The surface that this antibody Fv covered on its target, a DUF2141 domain-containing protein, was made of loops in which hydrophobic side chains lay beside lysines and exposed backbone.

Target: MKYLLLLFPLLFVNAQSQTHTLTVTIHNIENVKGTLEIGLFNSNERFLEEGQAYKSKTVKVKNTSETFVIKDIPPGTYAISMFQDLNDDKICNQNLFGIPKEPYAFSNNFKPKFSAPSFEDCQFNLTSDKSLRIELMKF

Starting design: VH: QVQLVQSGAEVKKPGASVKVSCKAFGYTFTKNAVHWVRQAPGQGLEWVGWIKPYNGKTNYAQKFQGRVTMTRDTSISTAYMELSRLRSDDTAVYYCARNVNIPLFLIIWGQGTMVTVSS VL: DIQMTQSPSSVSASVGDRVTIACRASESISRYLNWYQQRPGKAPQLLIYAASNLASGVPSRFSGSGSGTDFTLTINSLQPEDFATYYCQQFDSPPGTFGGGTKLEIK

In silico complex, binder last:
């Protein structure tokens, strides 16, 4: 009886305790104002859809480089998108061809020219704690 | 080569519908919106709307709202434009166009589809 | 909708001439303007993107300038193959309105 109870906790520790921390450094911030609006996505079907980020983060821009942390992320495949909200309107304005009018960035430093990126373009695997270096871009 | 190929010319009567196809070759179909533009004989270019292949979302010029339907089939890399309740002033060449993600910015146009609406 | 006013509607010029075509937006479109060349019986082709960038394979005699509301296309040293109709298009926001076109006729 007591030996069965002891085995139960060990199975939980092995199977379900793994989460990871993502440390992200954004550089090449030319205009030091406003906020970075960041989305962490875990699904191709929800990628870049309004309100569909797995986790969201808002970071005040105080320097030409900003570092932030996202914790408690299960192992998996993810993509990051972000834009700099220069005028506090909370809107990522885009041109006719779907390219942001404000500074933007994606994981893998994917540089879209005149189309929205796919999840596959920006995806990365999170199997341990990870540090990413992402360059802010503009059209 | 990167290319858009459209369906052949159509002759329709007023009140009918027409569905024009636009098949993409040479790159990933789902990345870029497909735009539709028409040109009446001897006239300028007129933007009709776009469809995003990855999610099927559309945006139509107000003039065509309620008469145009844009769809896509990602399994065959094809976009469609359907225009209903045709009038004689819908007679035009209908083009599909899209931007492509190649080292330099590029906009590729289909060859055009002549749609003639006559009694 | 953003109105695009293009002038002149036509121009006649000789080989070797310099030609300038104007395009005006009803409100600021930043640099979100494309120029297209359309030869008779053909689909349009991208000539200049984002006001001033030459598309791939476009000769250096073509140039674009402007920002905000006022834009120009310039053709230096006009060639016989340049006879065509030229359109501007704003790509700031839907609907992606075109200018009325400029027909360039070469003597």
């Amino acid at each position: 009886m007591k030996y069965l109870l002891l085995l139960f906790p060990l199975l939980f520790v092995n199977a379900q305790s793994q989460t990871h921390t993502l440390t992200v450094t954004i550089h090449n911030i030319e205009n030091v104002k406003g906020t970075l609006e960041i989305g962490l996505f875990n699904s191709n079907e929800r990628f870049l859809e309004e309100g569909q980020a797995y986790k969201s983060k808002t970071v005040k821009v105080k320097n030409t480089s900003e570092t932030f942390v996202i914790k408690d992320i299960p192992p998996g495949t993810y993509a990051i998108s972000m834009f700099q909200d220069l005028n506090d309107d909370k809107i990522c304005n885009q041109n006719l061809f779907g390219i942001p009018k404000e500074p933007y960035a994606f994981s893998n430093n994917f540089k879209p020219k005149f189309s929205a990126p796919s999840f596959e373009d920006c995806q990365f695997n999170l199997t341990s704690d990870k540090s990413l270096r992402i360059e802010l871009m503009k059209f | 080569q990167v290319q858009l190929v459209q369906s052949g010319a159509e002759v329709k009567k007023p009140g009918a519908s027409v569905k024009v196809s636009c098949k993409a070759f040479g790159y990933t179909f789902t990345k870029n919106a497909v735009h539709w533009v028409r040109q009446a004989p001897g006239q300028g270019l007129e933007w009709v709307g776009w469809i995003k292949p990855y999610n099927g979302k559309t945006n139509y010029a107000q003039k065509f709202q309620g008469r145009v339907t844009m769809t896509r089939d990602t399994s065959i890399s094809t976009a469609y434009m359907e225009l209903s309740r045709l009038r004689s002033d819908d007679t035009a060449v209908y083009y599909c166009a899209r931007n492509v993600n190649i080292p330099l910015f590029l906009i590729i146009w289909g060859q055009g589809t002549m749609v003639t609406v006559s009694s | 909708d953003i109105q695009m006013t293009q002038s002149p509607s036509s121009v006649s010029a000789s080989v070797g001439d310099r030609v300038t075509i104007a395009c005006r937006a009803s409100e600021s479109i930043s640099r979100y303007l494309n120029w297209y060349q359309q030869r008779p019986g053909k689909a349009p082709q991208l000539l200049i993107y984002a006001a001033s960038n030459l598309a791939s394979g476009v000769p250096s005699r073509f140039s674009g300038s402007g920002s905000g509301t006022d834009f120009t296309l310039t053709i230096n040293s006009l060639q016989p193959e340049d006879f065509a109709t030229y359109y501007c298009q704003q790509f700031d926001s839907p609907p992606g309105t075109f200018g009325g076109g400029t027909k360039l006729e070469i003597k």

All structures and binding outcomes were computed rather than measured, and reflect how favorably each variant's modelled interface was judged. Numbering is sequential along each chain; binder residues are marked VH or VL, and the rest belong to the target.

At the start, target L96 and F97 sat among VH H35, VH W47, VH I107, VL F91 and VL P94. VL D92 formed a salt bridge with target K101, while VH F105, VL Y49 and VL F91 lay against target F114.

In silico, the first change, VH P103E in CDR-H3, raised affinity greatly. The proline had made a hydrogen bond from its backbone to target K113; the glutamate paired backbone to backbone with that lysine and also rested against it. Nearby, VH N32 and VH N101 engaged target F114, VH F105 left it, and VH I102 reached target I99. No salt bridge appeared, so freeing the loop from proline may have mattered more than adding charge. The change was kept.

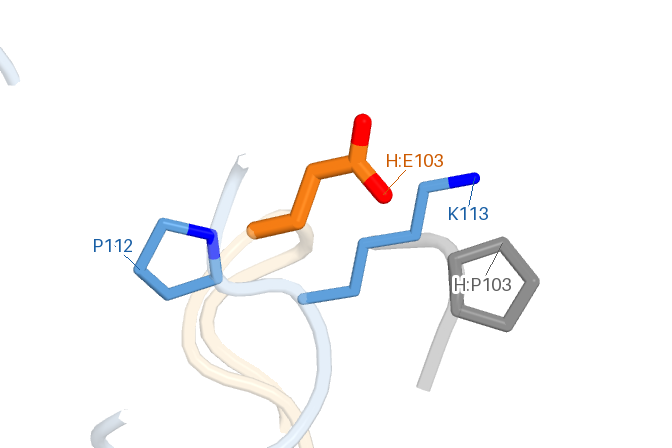
VH P103E beside target P112 and K113, with the old binder laid onto the new pose, the old side chain gray, the new one orange and target residues blue. Dashes in these pictures mark polar contacts in a single prediction; the description keeps to bonds found in a majority of the models.

When VH E103I, VL F91I and VL D92E were introduced together, the prediction was much looser binding. They replaced the glutamate at target K113, the ring against target N95, L96, F97 and F139, and the aspartate paired with target K101. The variant could not be placed reliably on the target, and no single change could be blamed.

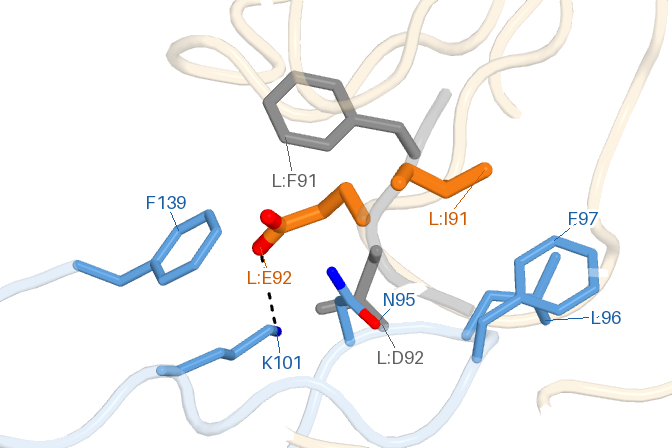
VL F91I and VL D92E with target N95, L96, F97, K101 and F139.

The VL S93P variant's affinity was estimated to be far below that of the best design so far. The serine had only grazed target L96, and the proline variant had no dependable pose. Proline restricts the backbone, so it may have distorted CDR-L3 next to the contacts made by VL F91, VL D92 and VL P94.

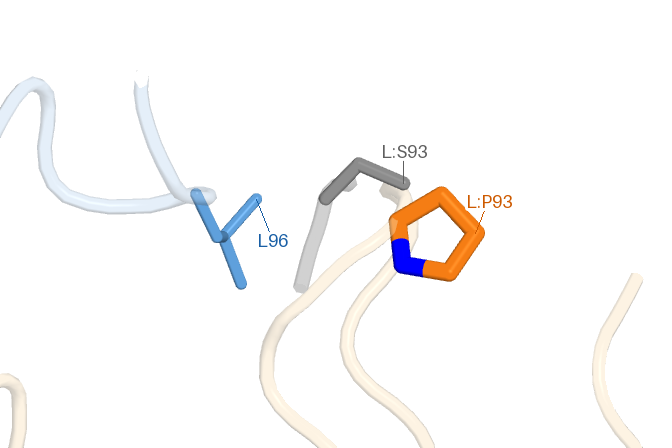
VL S93P beside target L96.

For the combination of VL A50I, VL Q89V and VL D92Y, predicted binding worsened sharply. The alanine had lain against target F139, the glutamine had brushed target L96 and F97, and the aspartate had supplied a charge for target K101. Crowding or loss of the salt bridge could have been responsible, but the new complex was too uncertain to tell.

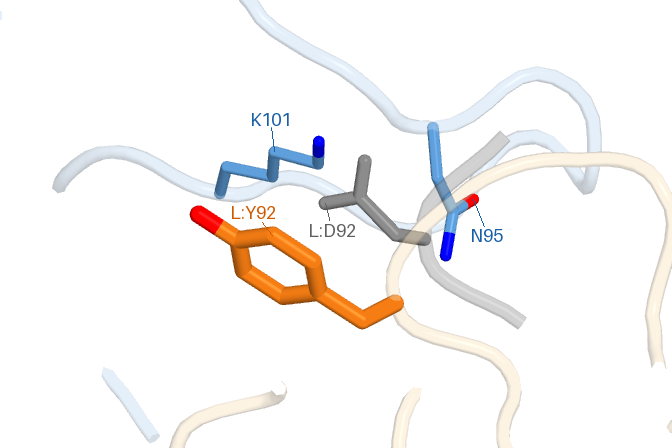
VL D92Y near target N95 and K101.

In silico, VH K31F left affinity about where it was. The lysine in CDR-H1 had skimmed target S115, A116 and S118, whereas the phenylalanine settled against S115. A ring on this small polar residue apparently offered little, and the lysine stayed.

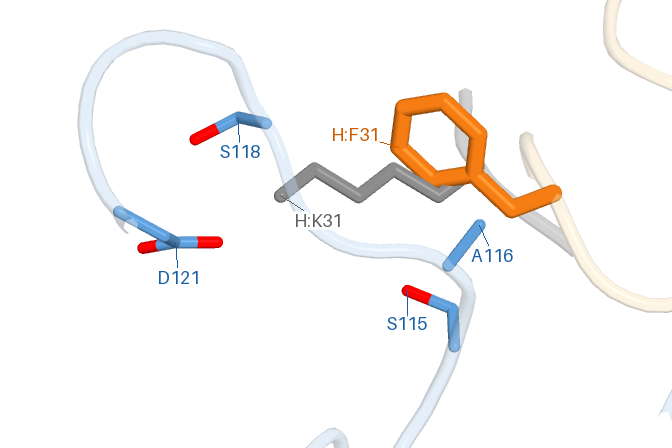
VH K31F with target S115, A116, S118 and D121.

With VH N101Y, VL Y32T and VL G96W introduced, modelled binding became much looser. Large rings replaced an asparagine against target F114 and a glycine at the edge of target L96, while the tyrosine over target N95 and K101 gave way to a small residue. Both crowding and lost packing were plausible, though no trustworthy pose emerged to separate them.

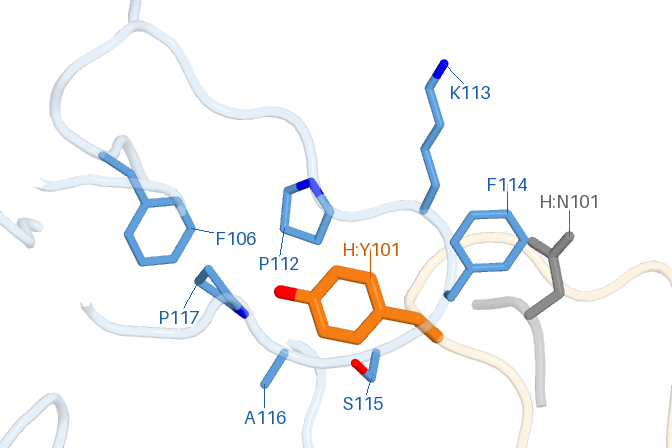
VH N101Y near target K113, F114 and S115, with the variant laid onto the earlier design's pose.

The VL Y32W variant's affinity was estimated to be higher than that of the best design so far, which still carried only VH P103E. The tyrosine in CDR-L1 had covered target N95 and K101; the tryptophan covered K101 and F139. VL F91 let go of target F139, and VH Y27 met target F114. The broader ring probably suited the span between the lysine's aliphatic stem and the phenylalanine, and it was carried forward.

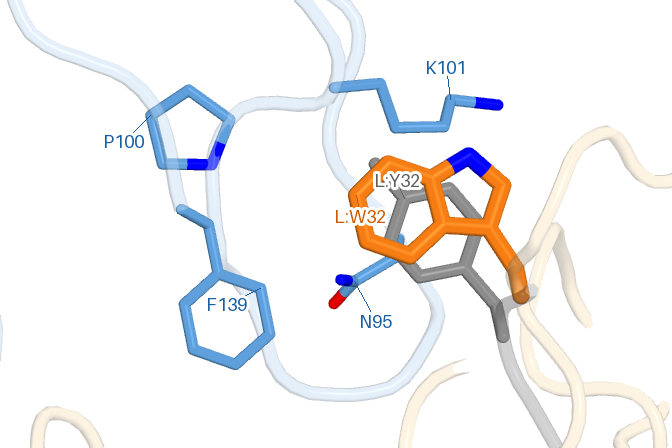
VL Y32W among target N95, P100, K101 and F139.

Next came VH N101T, and predicted binding worsened greatly. Like the asparagine, the threonine lay against target F114, and it added a hydrogen bond to the backbone of target K113. These contacts did not explain the loss, and the change was set aside.

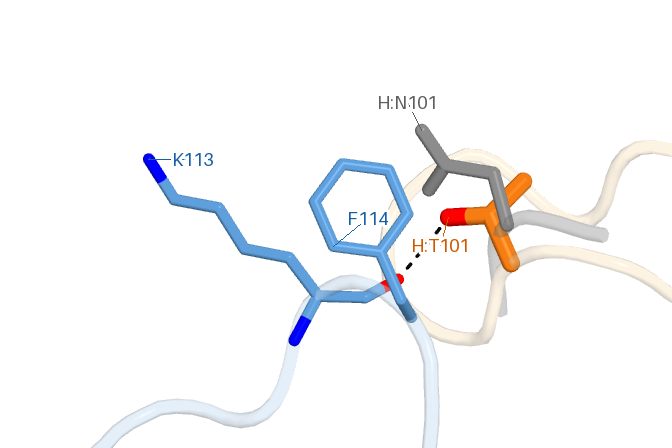
VH N101T beside target K113 and F114.

In silico, VH Y27F made little difference to affinity. The tyrosine's contact with target F114 disappeared, while VH K31 came to rest on target S115. Either the lost contact was dispensable or the new one offset it; the tyrosine was retained.

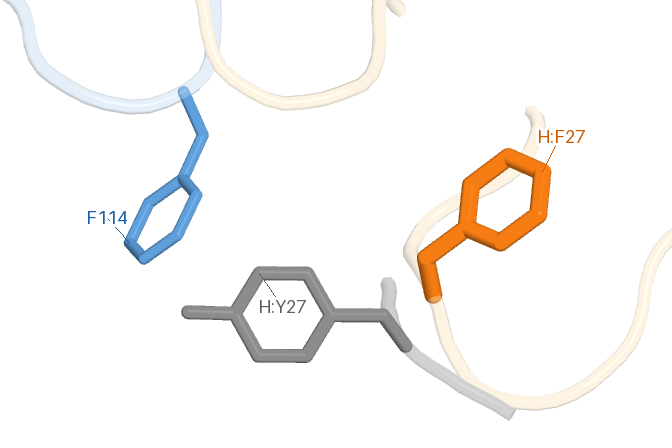
VH Y27F with target F114.

When VH F105M was introduced, computed binding stayed steady. The phenylalanine by then touched target F97, I99 and F139; methionine kept F97 and F139, and VH Y27 lost target F114. A flexible hydrophobic side chain seemed an adequate substitute for the ring, but it was not adopted.

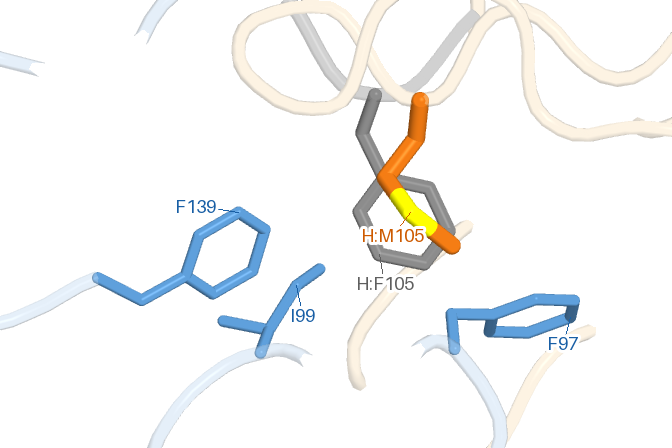
VH F105M among target F97, I99 and F139.

For the variant combining VH F29S, VH N99L and VH N101T, estimated affinity was higher than that of the best design so far. The serine formed a hydrogen bond with target S115, where the phenylalanine had made no lasting contact. The leucine pressed against target F97, which the asparagine by then only grazed. The threonine stayed on target F114, and VH I102 gained target F139. Since VH N101T alone had fared so poorly, one or both companions presumably compensated for it or altered its setting. All three were kept.

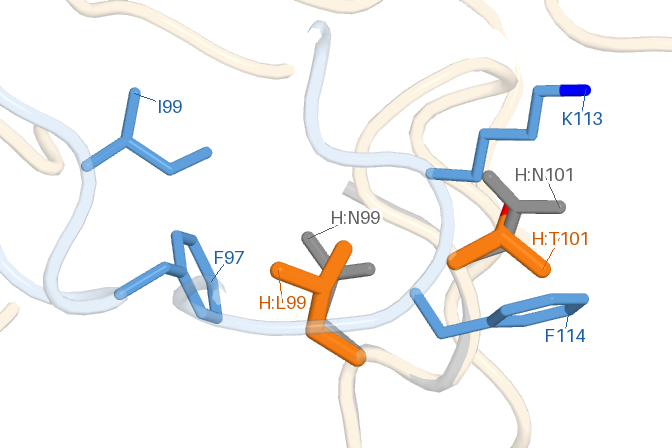
VH N101T and VH N99L with target F97, I99, K113 and F114.

The following change was VH T101S, under which predicted binding held. Serine gave up the threonine's packing against target F114 and formed a hydrogen bond with the backbone of target K113. The exchange appeared roughly even, and threonine remained.

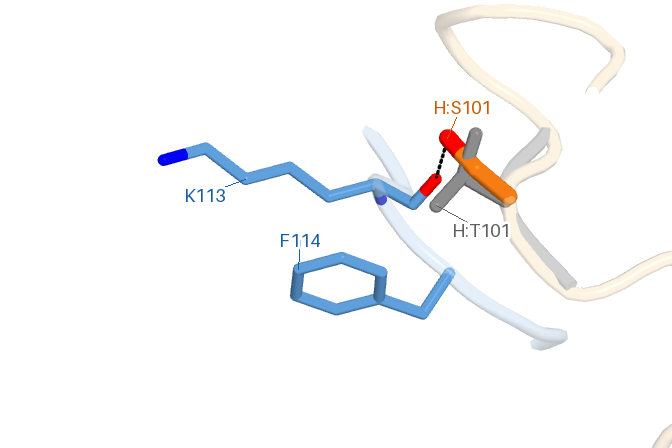
VH T101S beside target K113 and F114.

In silico, VH S29H, VL R31Y and VL D92W together lowered affinity. The histidine lost the serine's hydrogen bond to target S115. The tyrosine kept the arginine's bond to the backbone of target F139 but not its packing. The tryptophan lay against target K101 and preserved the backbone hydrogen bond, without the salt bridge. Any of these losses could have contributed.

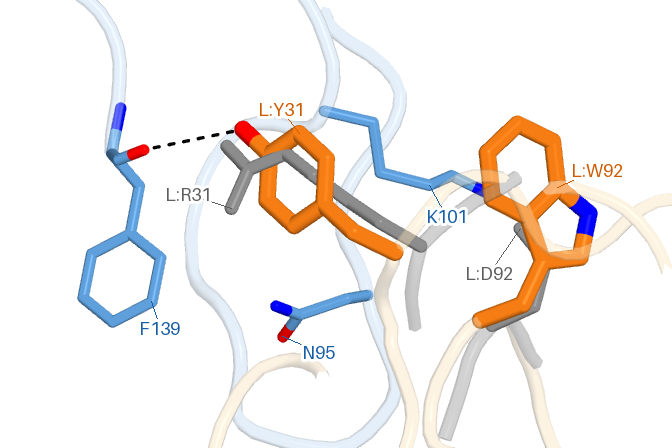
VL D92W and VL R31Y with target N95, K101 and F139.

Once VH N32D was introduced, the prediction was looser binding. The asparagine had bonded to the backbone of target F114 and rested on target S115; aspartate held neither contact. VH K31 also lost its bond to target P117 and VH I102 left target I99, although VH Y54 gained a bond to target E49. The likely cause was that aspartate lacks the amide that can donate a hydrogen bond to a backbone carbonyl.

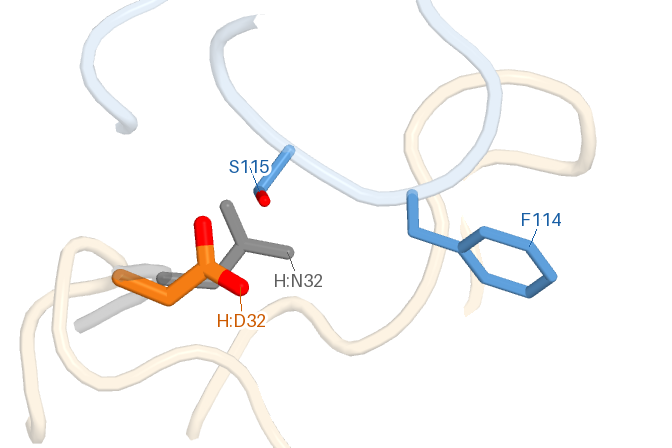
VH N32D beside target F114 and S115.

The best design overall carried VH F29S, VH N99L, VH N101T, VH P103E and VL Y32W. It had a confidently modelled interface and was predicted to bind far better than the start.

Final design: VH: QVQLVQSGAEVKKPGASVKVSCKAFGYTSTKNAVHWVRQAPGQGLEWVGWIKPYNGKTNYAQKFQGRVTMTRDTSISTAYMELSRLRSDDTAVYYCARLVTIELFLIIWGQGTMVTVSS VL: DIQMTQSPSSVSASVGDRVTIACRASESISRWLNWYQQRPGKAPQLLIYAASNLASGVPSRFSGSGSGTDFTLTINSLQPEDFATYYCQQFDSPPGTFGGGTKLEIK

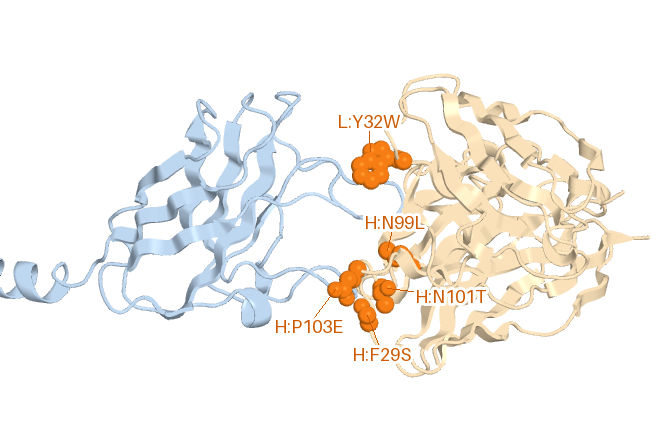
The whole final complex, with the target pale blue, the binder pale orange and side chains that differ from the start as orange spheres.

The predictions favored a hydrophobic enclosure for target L96 and F97, built from VH H35, VH W47, VH L99, VH I107, VL F91 and VL P94. VH I102 and VH F105 extended it toward target I99 and F139, with methionine tolerated at VH 105. The clearest individual preferences were glutamate over proline at VH 103 beside target K113, tryptophan at VL 32 across target K101 and F139, and asparagine at VH 32 for the backbone of target F114. Serine at VH 29, leucine at VH 99 and aspartate at VL 92 were supported only by variants with several changes. VH 101 depended on context, accepting threonine or serine alongside VH S29 and VH L99. The predictions argued against proline at VL 93, an acid at VH 32, VH N101T on its own and, less certainly, smaller replacements for the rings at VL 32 and VL 91.